User: A tryptophan in a helix near the C-terminus stands out at this site on an AlpA family phage regulatory protein from Gammaproteobacteria. The binder is an antibody Fv.

Target: MNDELFEKRAGILKLYGEEERLISETERCRRTGISRTTWWRMQKAGETPPASSVGKGKARWLLSDILLWINTLSKS

Starting Fv: VH: QVQLVQSGAEVKKPGSSVKVSCKASGGFNFFNVISWVRQAPGQGLEYLGWINPFFGNTKYNEKFKGRVTITADKSTSTAYMELSSLRSEDTAVYYCARSDVPADILSEKYYWGQGTMVTVSS VL: DVVMTQSPLSLPVTLGQPASISCRSSQSLDDSWGDTDLYWFQQRPGQSPRRLIYKASNRDSGVPDRFSGSGSGTDFTLKISRVEAEDVGVYYCMQLSDSIYTFGQGTKLEIK

Modelled complex:
């Protein structure tokens, strides 16, 4: 993991002027522009940041992971 | 163009382990998933599992639970599949495959390695 | 565990004639959003597999339009409208269930 991912997460939060938090499916949709259906398929295939394991009733993601994902996408 | 280059053929004794490598040109990002599939001689395809090299999360076919380990090293753009407690029925060609999601997410691309023959014989 | 069953396992076809391959799953492959997680792969002799069809009916880039996929639920079909010599090989259906991929047994297509 661990130190590299931690540093990337901290770096992207600083770049965006954000603090770490878990974000909802609604906010994930708004930030990524990707439908719930499309995101779920990509998630099953491992193509997205993993969701929080505590979200049995509601899916959650680290904001930093979503920002890293978006930032990588815009560069490609 | 992405290329996946796998390590060379191996001959192993029963009870030992094998670790097959798969080097991807162009490195890894959040969208890359490396999958491992095998094919015994004259048999069909059998899925082993996948890894997302950036996040390190994995998923394994339950048939191989406890015997297969998939890892990746981002610094060398290489994924690995290790199979332990080898048996003669593990003799197969082992393939890595990589999925890439384009920026518009409208089409996925799949790339396959050339295959690695692993022979398990006493 | 989802079991994928293909038929026939061996399919000799006269050049230029149609071919049809069936794949059945032990559980519905339709998700709650109306998509179907069923894929078709082709493996020519001595080659790595390649994907032909994704989500039951969508052709991958570079796949000739003589290939078509159809079906939903538990019953799926790959059709080749006019078999060509280059179509010789083994065809596999594959499903994704709970992030575990499962292949059918394969259908060996040969020219008579």
């Amino acid at each position: 993991m661990n130190d590299e991912l931690f540093e990337k997460r901290a770096g992207i939060l600083k770049l965006y002027g954000e603090e770490e938090r878990l974000i909802s499916e609604t906010e994930r949709c708004r930030r990524t522009g990707i439908s719930r259906t499309t995101w779920w398929r990509m998630q099953k295939a491992g193509e997205t940041p993993p969701a929080s394991s505590v979200g049995k009733g509601k899916a959650r993601w680290l904001l930093s992971d979503i920002l890293l994902w978006i930032n990588t996408l815009s560069k490609s | 163009q992405v290329q996946l280059v796998q390590s060379g053929a191996e001959v192993k004794k029963p009870g030992s382990s094998v670790k097959v490598s798969c080097k991807a040109s162009g490195g890894f990002n959040f969208f890359n998933v490396i999958s491992w599939v095998r094919q015994a001689p004259g048999q069909g395809l059998e899925y082993l599992g996948w890894i997302n090299p950036f996040f390190g999360n994995t998923k394994y076919n339950e048939k191989f639970k406890g015997r297969v380990t998939i890892t990746a090293d981002k610094s060398t753009s290489t994924a690995y599949m290790e199979l332990s407690s080898l048996r003669s029925e593990d003799t197969a060609v082992y393939y890595c495959a990589r999925s890439d999601v384009p920026a518009d997410i409208l089409s996925e691309k799949y790339y396959w390695g050339q295959g690695t023959m692993v022979t398990v014989s006493s | 565990d989802v079991v994928m069953t293909q038929s026939p396992l061996s399919l000799p076809v006269t050049l230029g004639q149609p071919a049809s391959i069936s794949c059945r799953s032990s559980q519905s492959l339709d998700d709650s959003w109306g998509d179907t997680d069923l894929y078709w792969f082709q493996q020519r002799p001595g080659q790595s597999p390649r994907r032909l069809i994704y989500k039951a009916s969508n052709r991958d880039s570079g796949v000739p339009d003589r290939f078509s996929g159809s079906g939903s639920g538990t019953d799926f079909t790959l059709k080749i409208s006019r078999v060509e010599a280059e179509d010789v090989g083994v065809y596999y259906c594959m499903q994704l269930s709970d992030s575990i991929y499962t292949f059918g047994q394969g259908t060996k297509l040969e020219i008579k």

How are its mutants compared?

Reply: Each is set against the parent sequence, meaning the best design so far. Every structure and effect comes from a computed prediction, not a measurement. HC and LC mark the binder's heavy and light chains, each numbered sequentially; residues without a chain label belong to the target.

User: Where does the LC Asp35Asn mutant land relative to the starting sequence?

Reply: Above it in the predictions, so it becomes the parent sequence. The starting Fv has no reliable placement on the target, whereas the new CDR-L1 asparagine rests against Arg41. With no earlier contacts to compare, why the neutral amide does better is unclear.

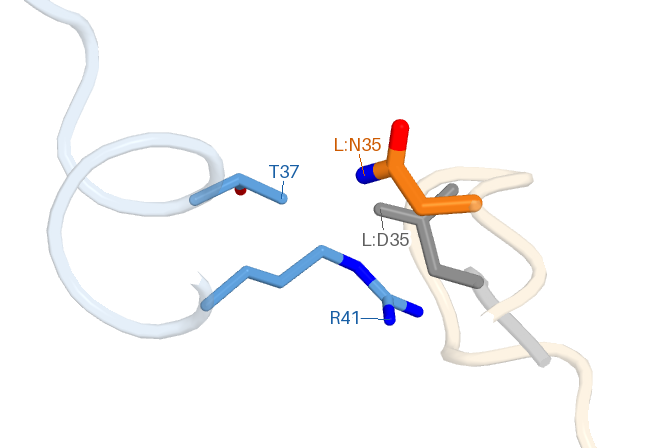
LC Asp35Asn near Thr37 and Arg41, with the old side chain gray, the new one orange and target residues blue. In every panel, a dashed line is a polar contact in that particular model; some don't hold up in repeat predictions, and the text doesn't count them.

User: Is predicted binding worse or better with HC Phe55Ile?

Reply: Far worse. The CDR-H2 phenylalanine lies against Pro49, Pro50 and Asp65, and with isoleucine the Fv's position becomes uncertain. Aromatic rings stack well on prolines, which a branched side chain probably cannot imitate.

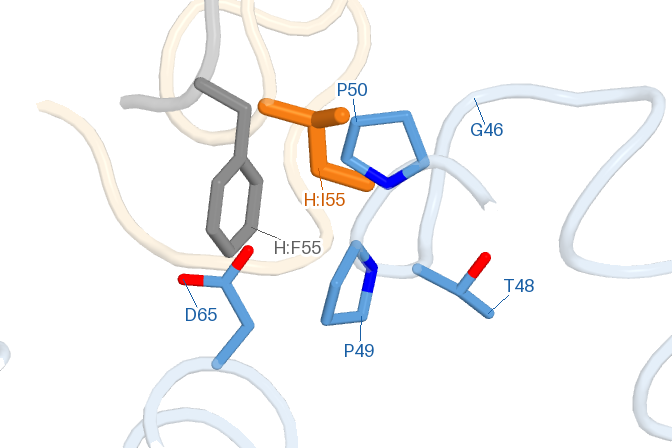
HC Phe55Ile laid onto the parent's pose, with Gly46, Thr48, Pro49, Pro50 and Asp65.

User: How is binding affected by LC Asp37Tyr?

Reply: Negatively, as modelled. The CDR-L1 aspartate forms salt bridges with Arg41 and Lys44, while the mutant has no dependable placement. The bulky ring may fit poorly here, so lost charge need not be the cause.

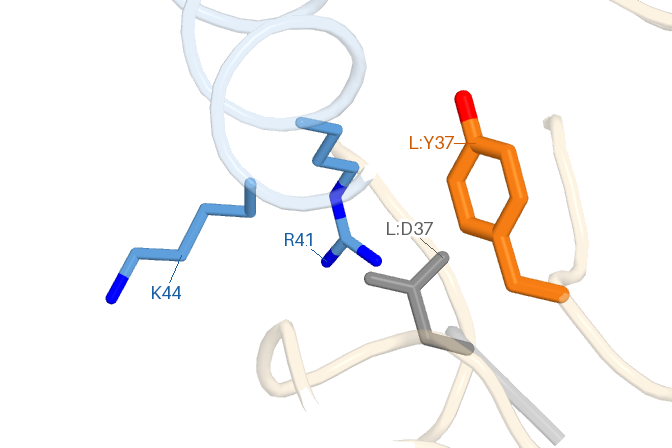
LC Asp37Tyr beside Arg41 and Lys44.

User: Is binding diminished in the HC Asn57Asp mutant?

Reply: Yes, it is predicted to fall sharply. The CDR-H2 asparagine touches Pro50, and aspartate leaves the complex unresolved. Their shapes are nearly identical, suggesting that negative charge is unwelcome beside this proline.

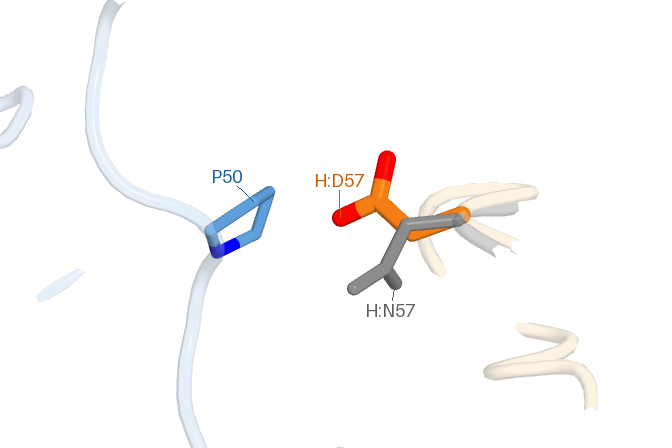
HC Asn57Asp laid onto the parent's pose, next to Pro50.

User: What is the verdict on HC Phe55His: a help, a hindrance or neither?

Reply: A predicted hindrance. The packing against Pro49, Pro50 and Asp65 gives way to an uncertain arrangement. Histidine keeps a flat ring but is perhaps too small and polar for this patch.

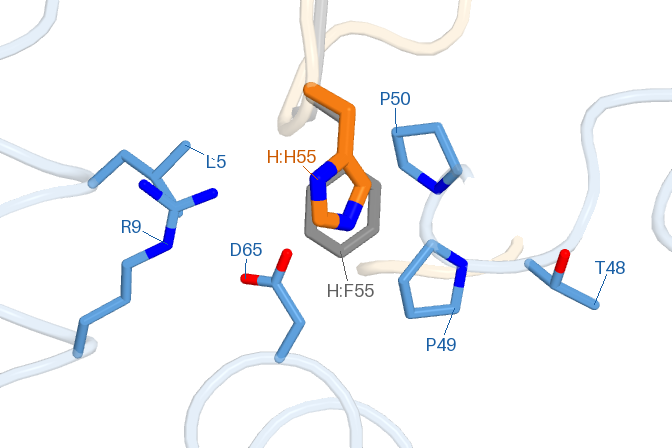
HC Phe55His with Thr48, Pro49, Pro50 and Asp65.

User: Where does HC Phe31Val rank against the parent sequence?

Reply: Above it in the predictions, and the change is carried forward. Valine keeps this CDR-H1 position's contacts with Trp69, Thr72 and Leu73. HC Phe30 now reaches Lys8, LC Asp31 pairs with Lys44, and the LC Trp33 backbone hydrogen-bonds to Thr37, though HC Phe54 leaves Leu5. A smaller hydrophobic group may let the whole Fv settle differently.

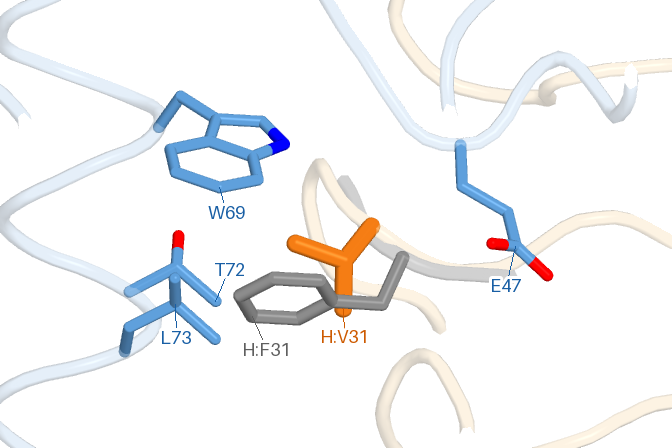
HC Phe31Val among Glu47, Trp69, Thr72 and Leu73.

User: Is binding expected to be worse or better with HC Phe54Gly + LC Trp33Asp?

Reply: Far better, and both join the parent sequence. In CDR-H2, phenylalanine against Lys8 becomes a glycine that only grazes Leu5. In CDR-L1, tryptophan across Arg36, Thr37 and Trp40 becomes an aspartate that stays on Thr37 and hydrogen-bonds to Ser35 and Thr38, whose hydroxyls suit a carboxylate.

HC Phe30 gains Leu5 and HC Trp50 gains Lys44. Lost are the LC Asp31 salt bridge to Lys44, the LC Asn35 hydrogen bond to Thr37's backbone and HC Asp104's packing on Arg41. Neither change can be credited alone.

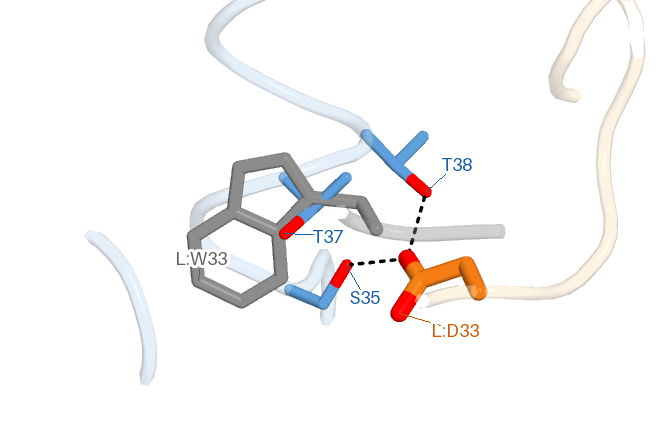
LC Asp33 replacing tryptophan beside Ser35, Thr37 and Thr38, with the old binder laid onto the new pose.

User: How does HC Trp50Leu + HC Phe55Met affect binding?

Reply: Very negatively, by prediction. The CDR-H2 tryptophan covers Lys44, Ala45 and Gly46 and hydrogen-bonds to the Lys44 backbone; leucine reaches only Ala45. Methionine keeps both prolines but loses Thr48, Asp65 and Trp69. HC Lys59 picks up Lys44, apparently too little to offset two missing aromatics.

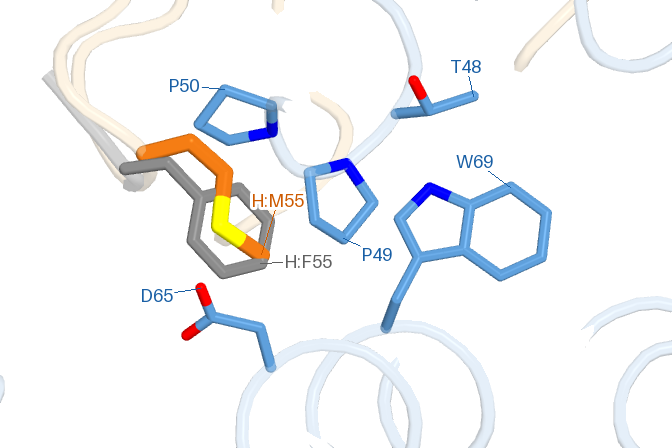
HC Phe55Met with Thr48, Pro49, Pro50, Asp65 and Trp69.

User: Does LC Asp98Gly diminish binding?

Reply: No, computed binding is about the same, and the parent sequence stays. The CDR-L3 aspartate hardly meets Lys44. The glycine and LC Leu96 both hydrogen-bond to it through their backbones, and HC Lys74 pairs with Glu4, but these additions bring no clear gain.

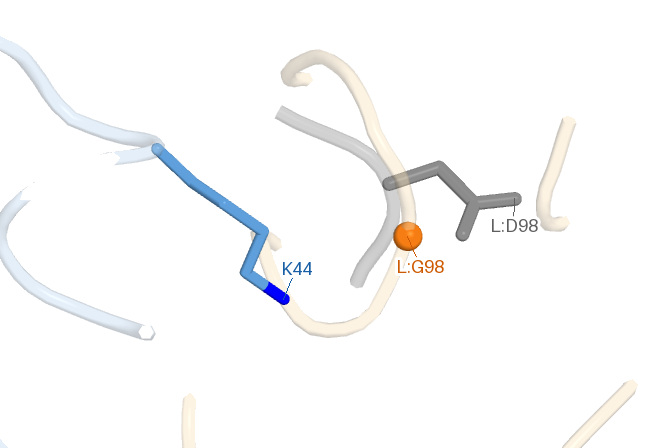
LC Asp98Gly beside Lys44.

User: Is HC Trp50Gln + HC Ile105Met a help, a hindrance or neither?

Reply: A hindrance, as modelled. Glutamine replaces the tryptophan's contacts with a hydrogen bond to the Ala45 backbone. In CDR-H3, methionine keeps Ile34 and Met42 but loses Trp69 and Leu73. HC Val33 and HC Asn52 also release Gly46, and HC Phe55 releases Thr48. A looser hold on that target loop may outweigh gains elsewhere at Leu73 and Lys44, though the two changes cannot be separated.

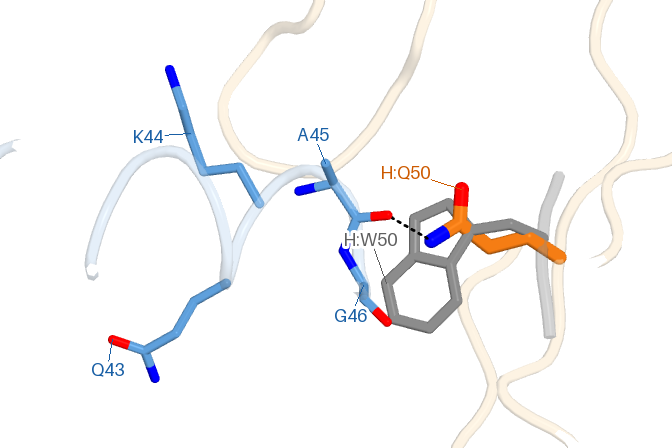
HC Trp50Gln with Gln43, Lys44, Ala45 and Gly46.

User: Where does the HC Phe30Tyr mutant land?

Reply: On par in the predictions, so it is not kept. Either CDR-H1 ring lies against Leu5 and Leu68. The Lys8 contact goes and HC Lys74 pairs with Glu4; the added hydroxyl seems merely tolerated.

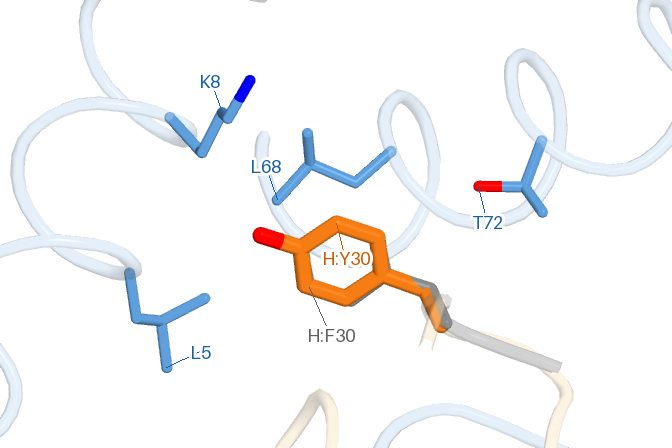
HC Phe30Tyr among Leu5, Lys8, Leu68 and Thr72.

User: Is modelled binding worse or better with LC Asp37Ser + LC Ala56Val?

Reply: Neither, and the parent sequence stands. Serine gives up the salt bridge and only brushes Arg41. LC position 56, in CDR-L2, makes no lasting target contact with either side chain.

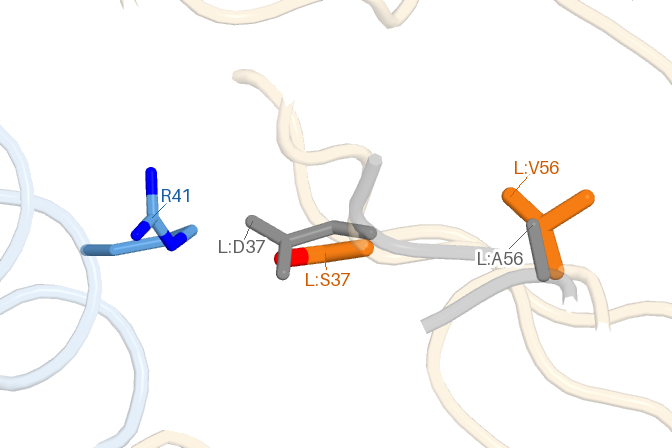
LC Asp37Ser + LC Ala56Val, shown with Arg41.

User: How is binding affected by LC Asp37Ser alone?

Reply: It isn't, really, in the predictions, so the change is left out. The Arg41 salt bridge goes again, while HC Lys74 pairs with Glu4. The charge looks dispensable here, which points to bulk as tyrosine's problem, although that mutant has an earlier parent.

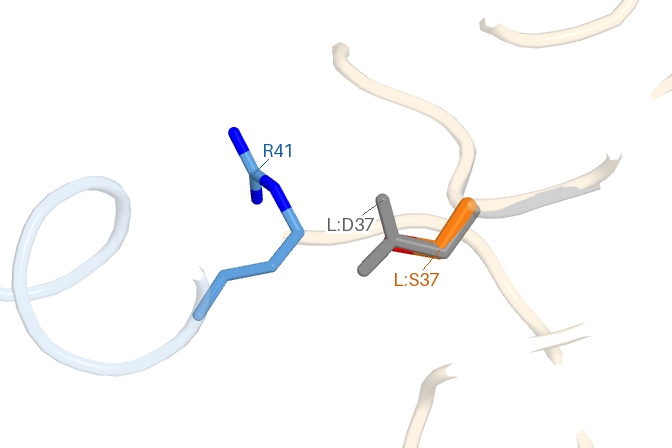
LC Asp37Ser beside Arg41.

User: Is binding diminished with HC Asn52Gln?

Reply: Yes, greatly, as computed. The CDR-H2 asparagine hydrogen-bonds to the Gly46 backbone, and the mutant cannot be placed with confidence. Glutamine carries the same amide one carbon farther out, probably too far for this close fit.

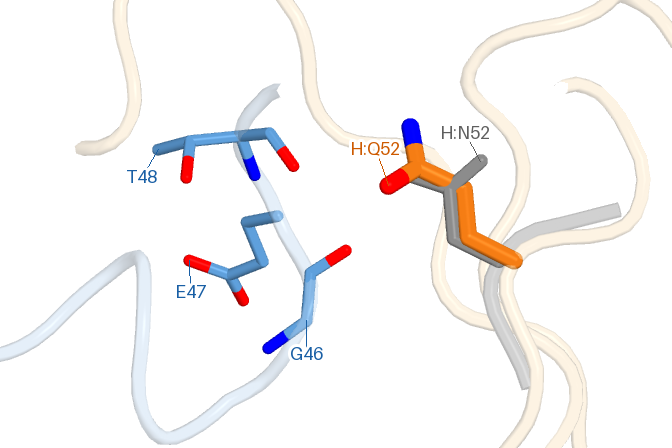
HC Asn52Gln laid onto the parent's pose, with Gly46, Glu47 and Thr48.

User: Does HC Pro102Ala help, hinder or do neither?

Reply: Neither, by prediction, so proline stays. It sits against Met42 and Glu47, whereas alanine just skims Leu73. Neighboring HC Val101 gains contact with Leu73, which may compensate within CDR-H3.

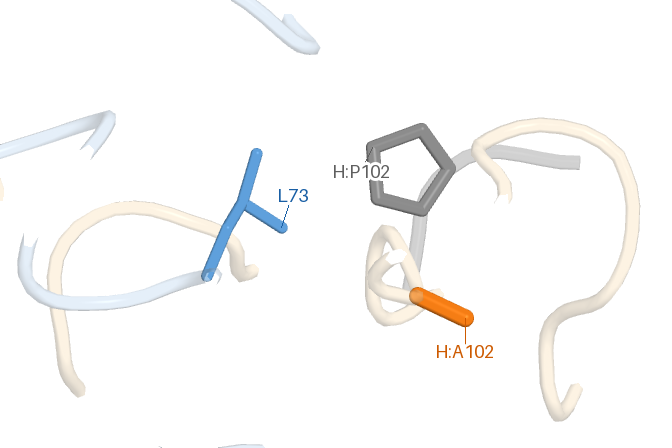
HC Pro102Ala near Leu73, with the old binder laid onto the new pose.

User: Where does HC Ile105Pro stand relative to the parent sequence?

Reply: Roughly level in the predictions, and it is not adopted. Isoleucine touches Ile34, Met42, Trp69 and Leu73; proline holds none of them steadily. HC Val101 again reaches Leu73, but the contacts do not explain why the loss costs so little.

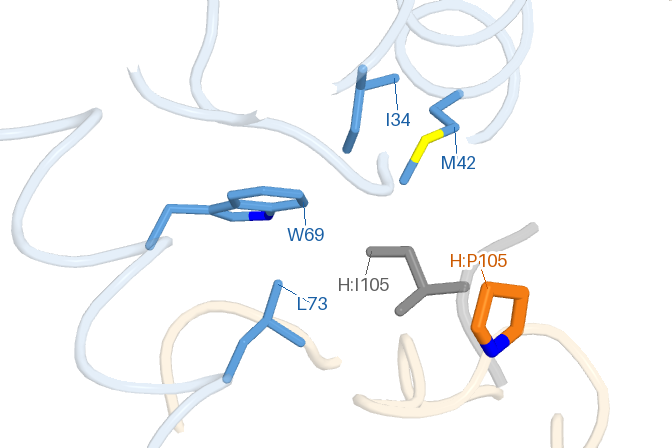
HC Ile105Pro with Ile34, Met42, Trp69 and Leu73.

User: Is predicted binding worse or better with HC Val31Thr + HC Phe55Arg?

Reply: Far worse. Both parent residues touch Trp69, and the mutant finds no trustworthy position. A hydroxyl and a charge plausibly suit this largely hydrophobic surface poorly, though each one's share is unknown.

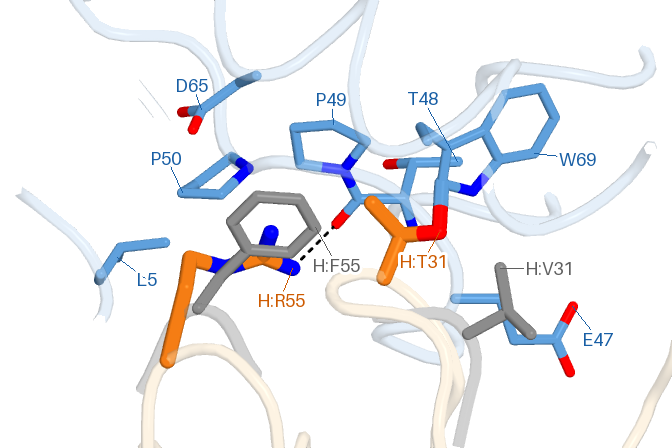
HC Val31Thr + HC Phe55Arg with Pro49, Pro50, Asp65, Trp69, Thr72 and Leu73.

User: How does LC Ser97Val affect binding?

Reply: Hardly at all, as modelled, so serine remains. In CDR-L3 it only grazes Trp40 and Lys44, and valine makes no consistent contact. LC Ser99 gains a hydrogen bond to the Lys44 backbone while HC Trp50 loses its packing there, possibly an even trade.

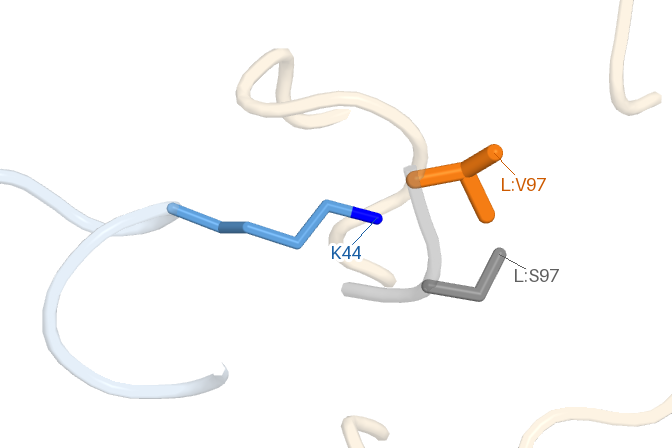
LC Ser97Val near Lys44.

User: Which design is best overall?

Reply: The one carrying HC Phe31Val + HC Phe54Gly + LC Trp33Asp + LC Asp35Asn. It ranks far above the start, and its predicted interface is confident.

Its sequence: VH: QVQLVQSGAEVKKPGSSVKVSCKASGGFNFVNVISWVRQAPGQGLEYLGWINPGFGNTKYNEKFKGRVTITADKSTSTAYMELSSLRSEDTAVYYCARSDVPADILSEKYYWGQGTMVTVSS VL: DVVMTQSPLSLPVTLGQPASISCRSSQSLDDSDGNTDLYWFQQRPGQSPRRLIYKASNRDSGVPDRFSGSGSGTDFTLKISRVEAEDVGVYYCMQLSDSIYTFGQGTKLEIK

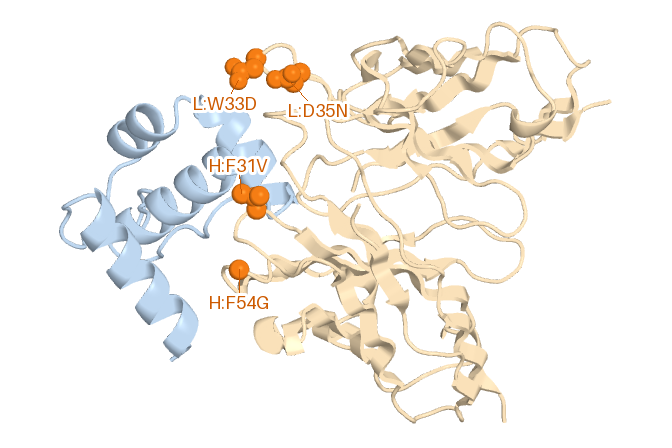
The whole final complex, with the target pale blue, the binder pale orange and side chains that differ from the start as orange spheres.

User: What does this target want from a binder?

Reply: The predictions chiefly favor a close CDR-H2 fit along Lys44 to Pro50. That means phenylalanine at HC 55 against the prolines, a short amide at HC 52 for the Gly46 backbone, and a neutral asparagine at HC 57. Tryptophan at HC 50 probably matters too, though it is only changed in pairs.

Around Trp69, they favor compact valine over phenylalanine at HC 31, while either phenylalanine or tyrosine at HC 30 covers Leu5 and Leu68. CDR-L1 does best with asparagine at LC 35 and with aspartate at LC 33 facing Ser35 and Thr38, the latter favored together with glycine at HC 54. LC Asp31 and HC Asp104 form salt bridges with Arg41, but their importance is untested.

The predictions disfavor replacing HC Phe55, lengthening HC Asn52, and putting an acid at HC 57 or a bulky ring at LC 37. They tolerate serine at LC 37 and the single changes at HC 102, HC 105, LC 97 and LC 98, so a modelled contact alone does not show that a residue is needed.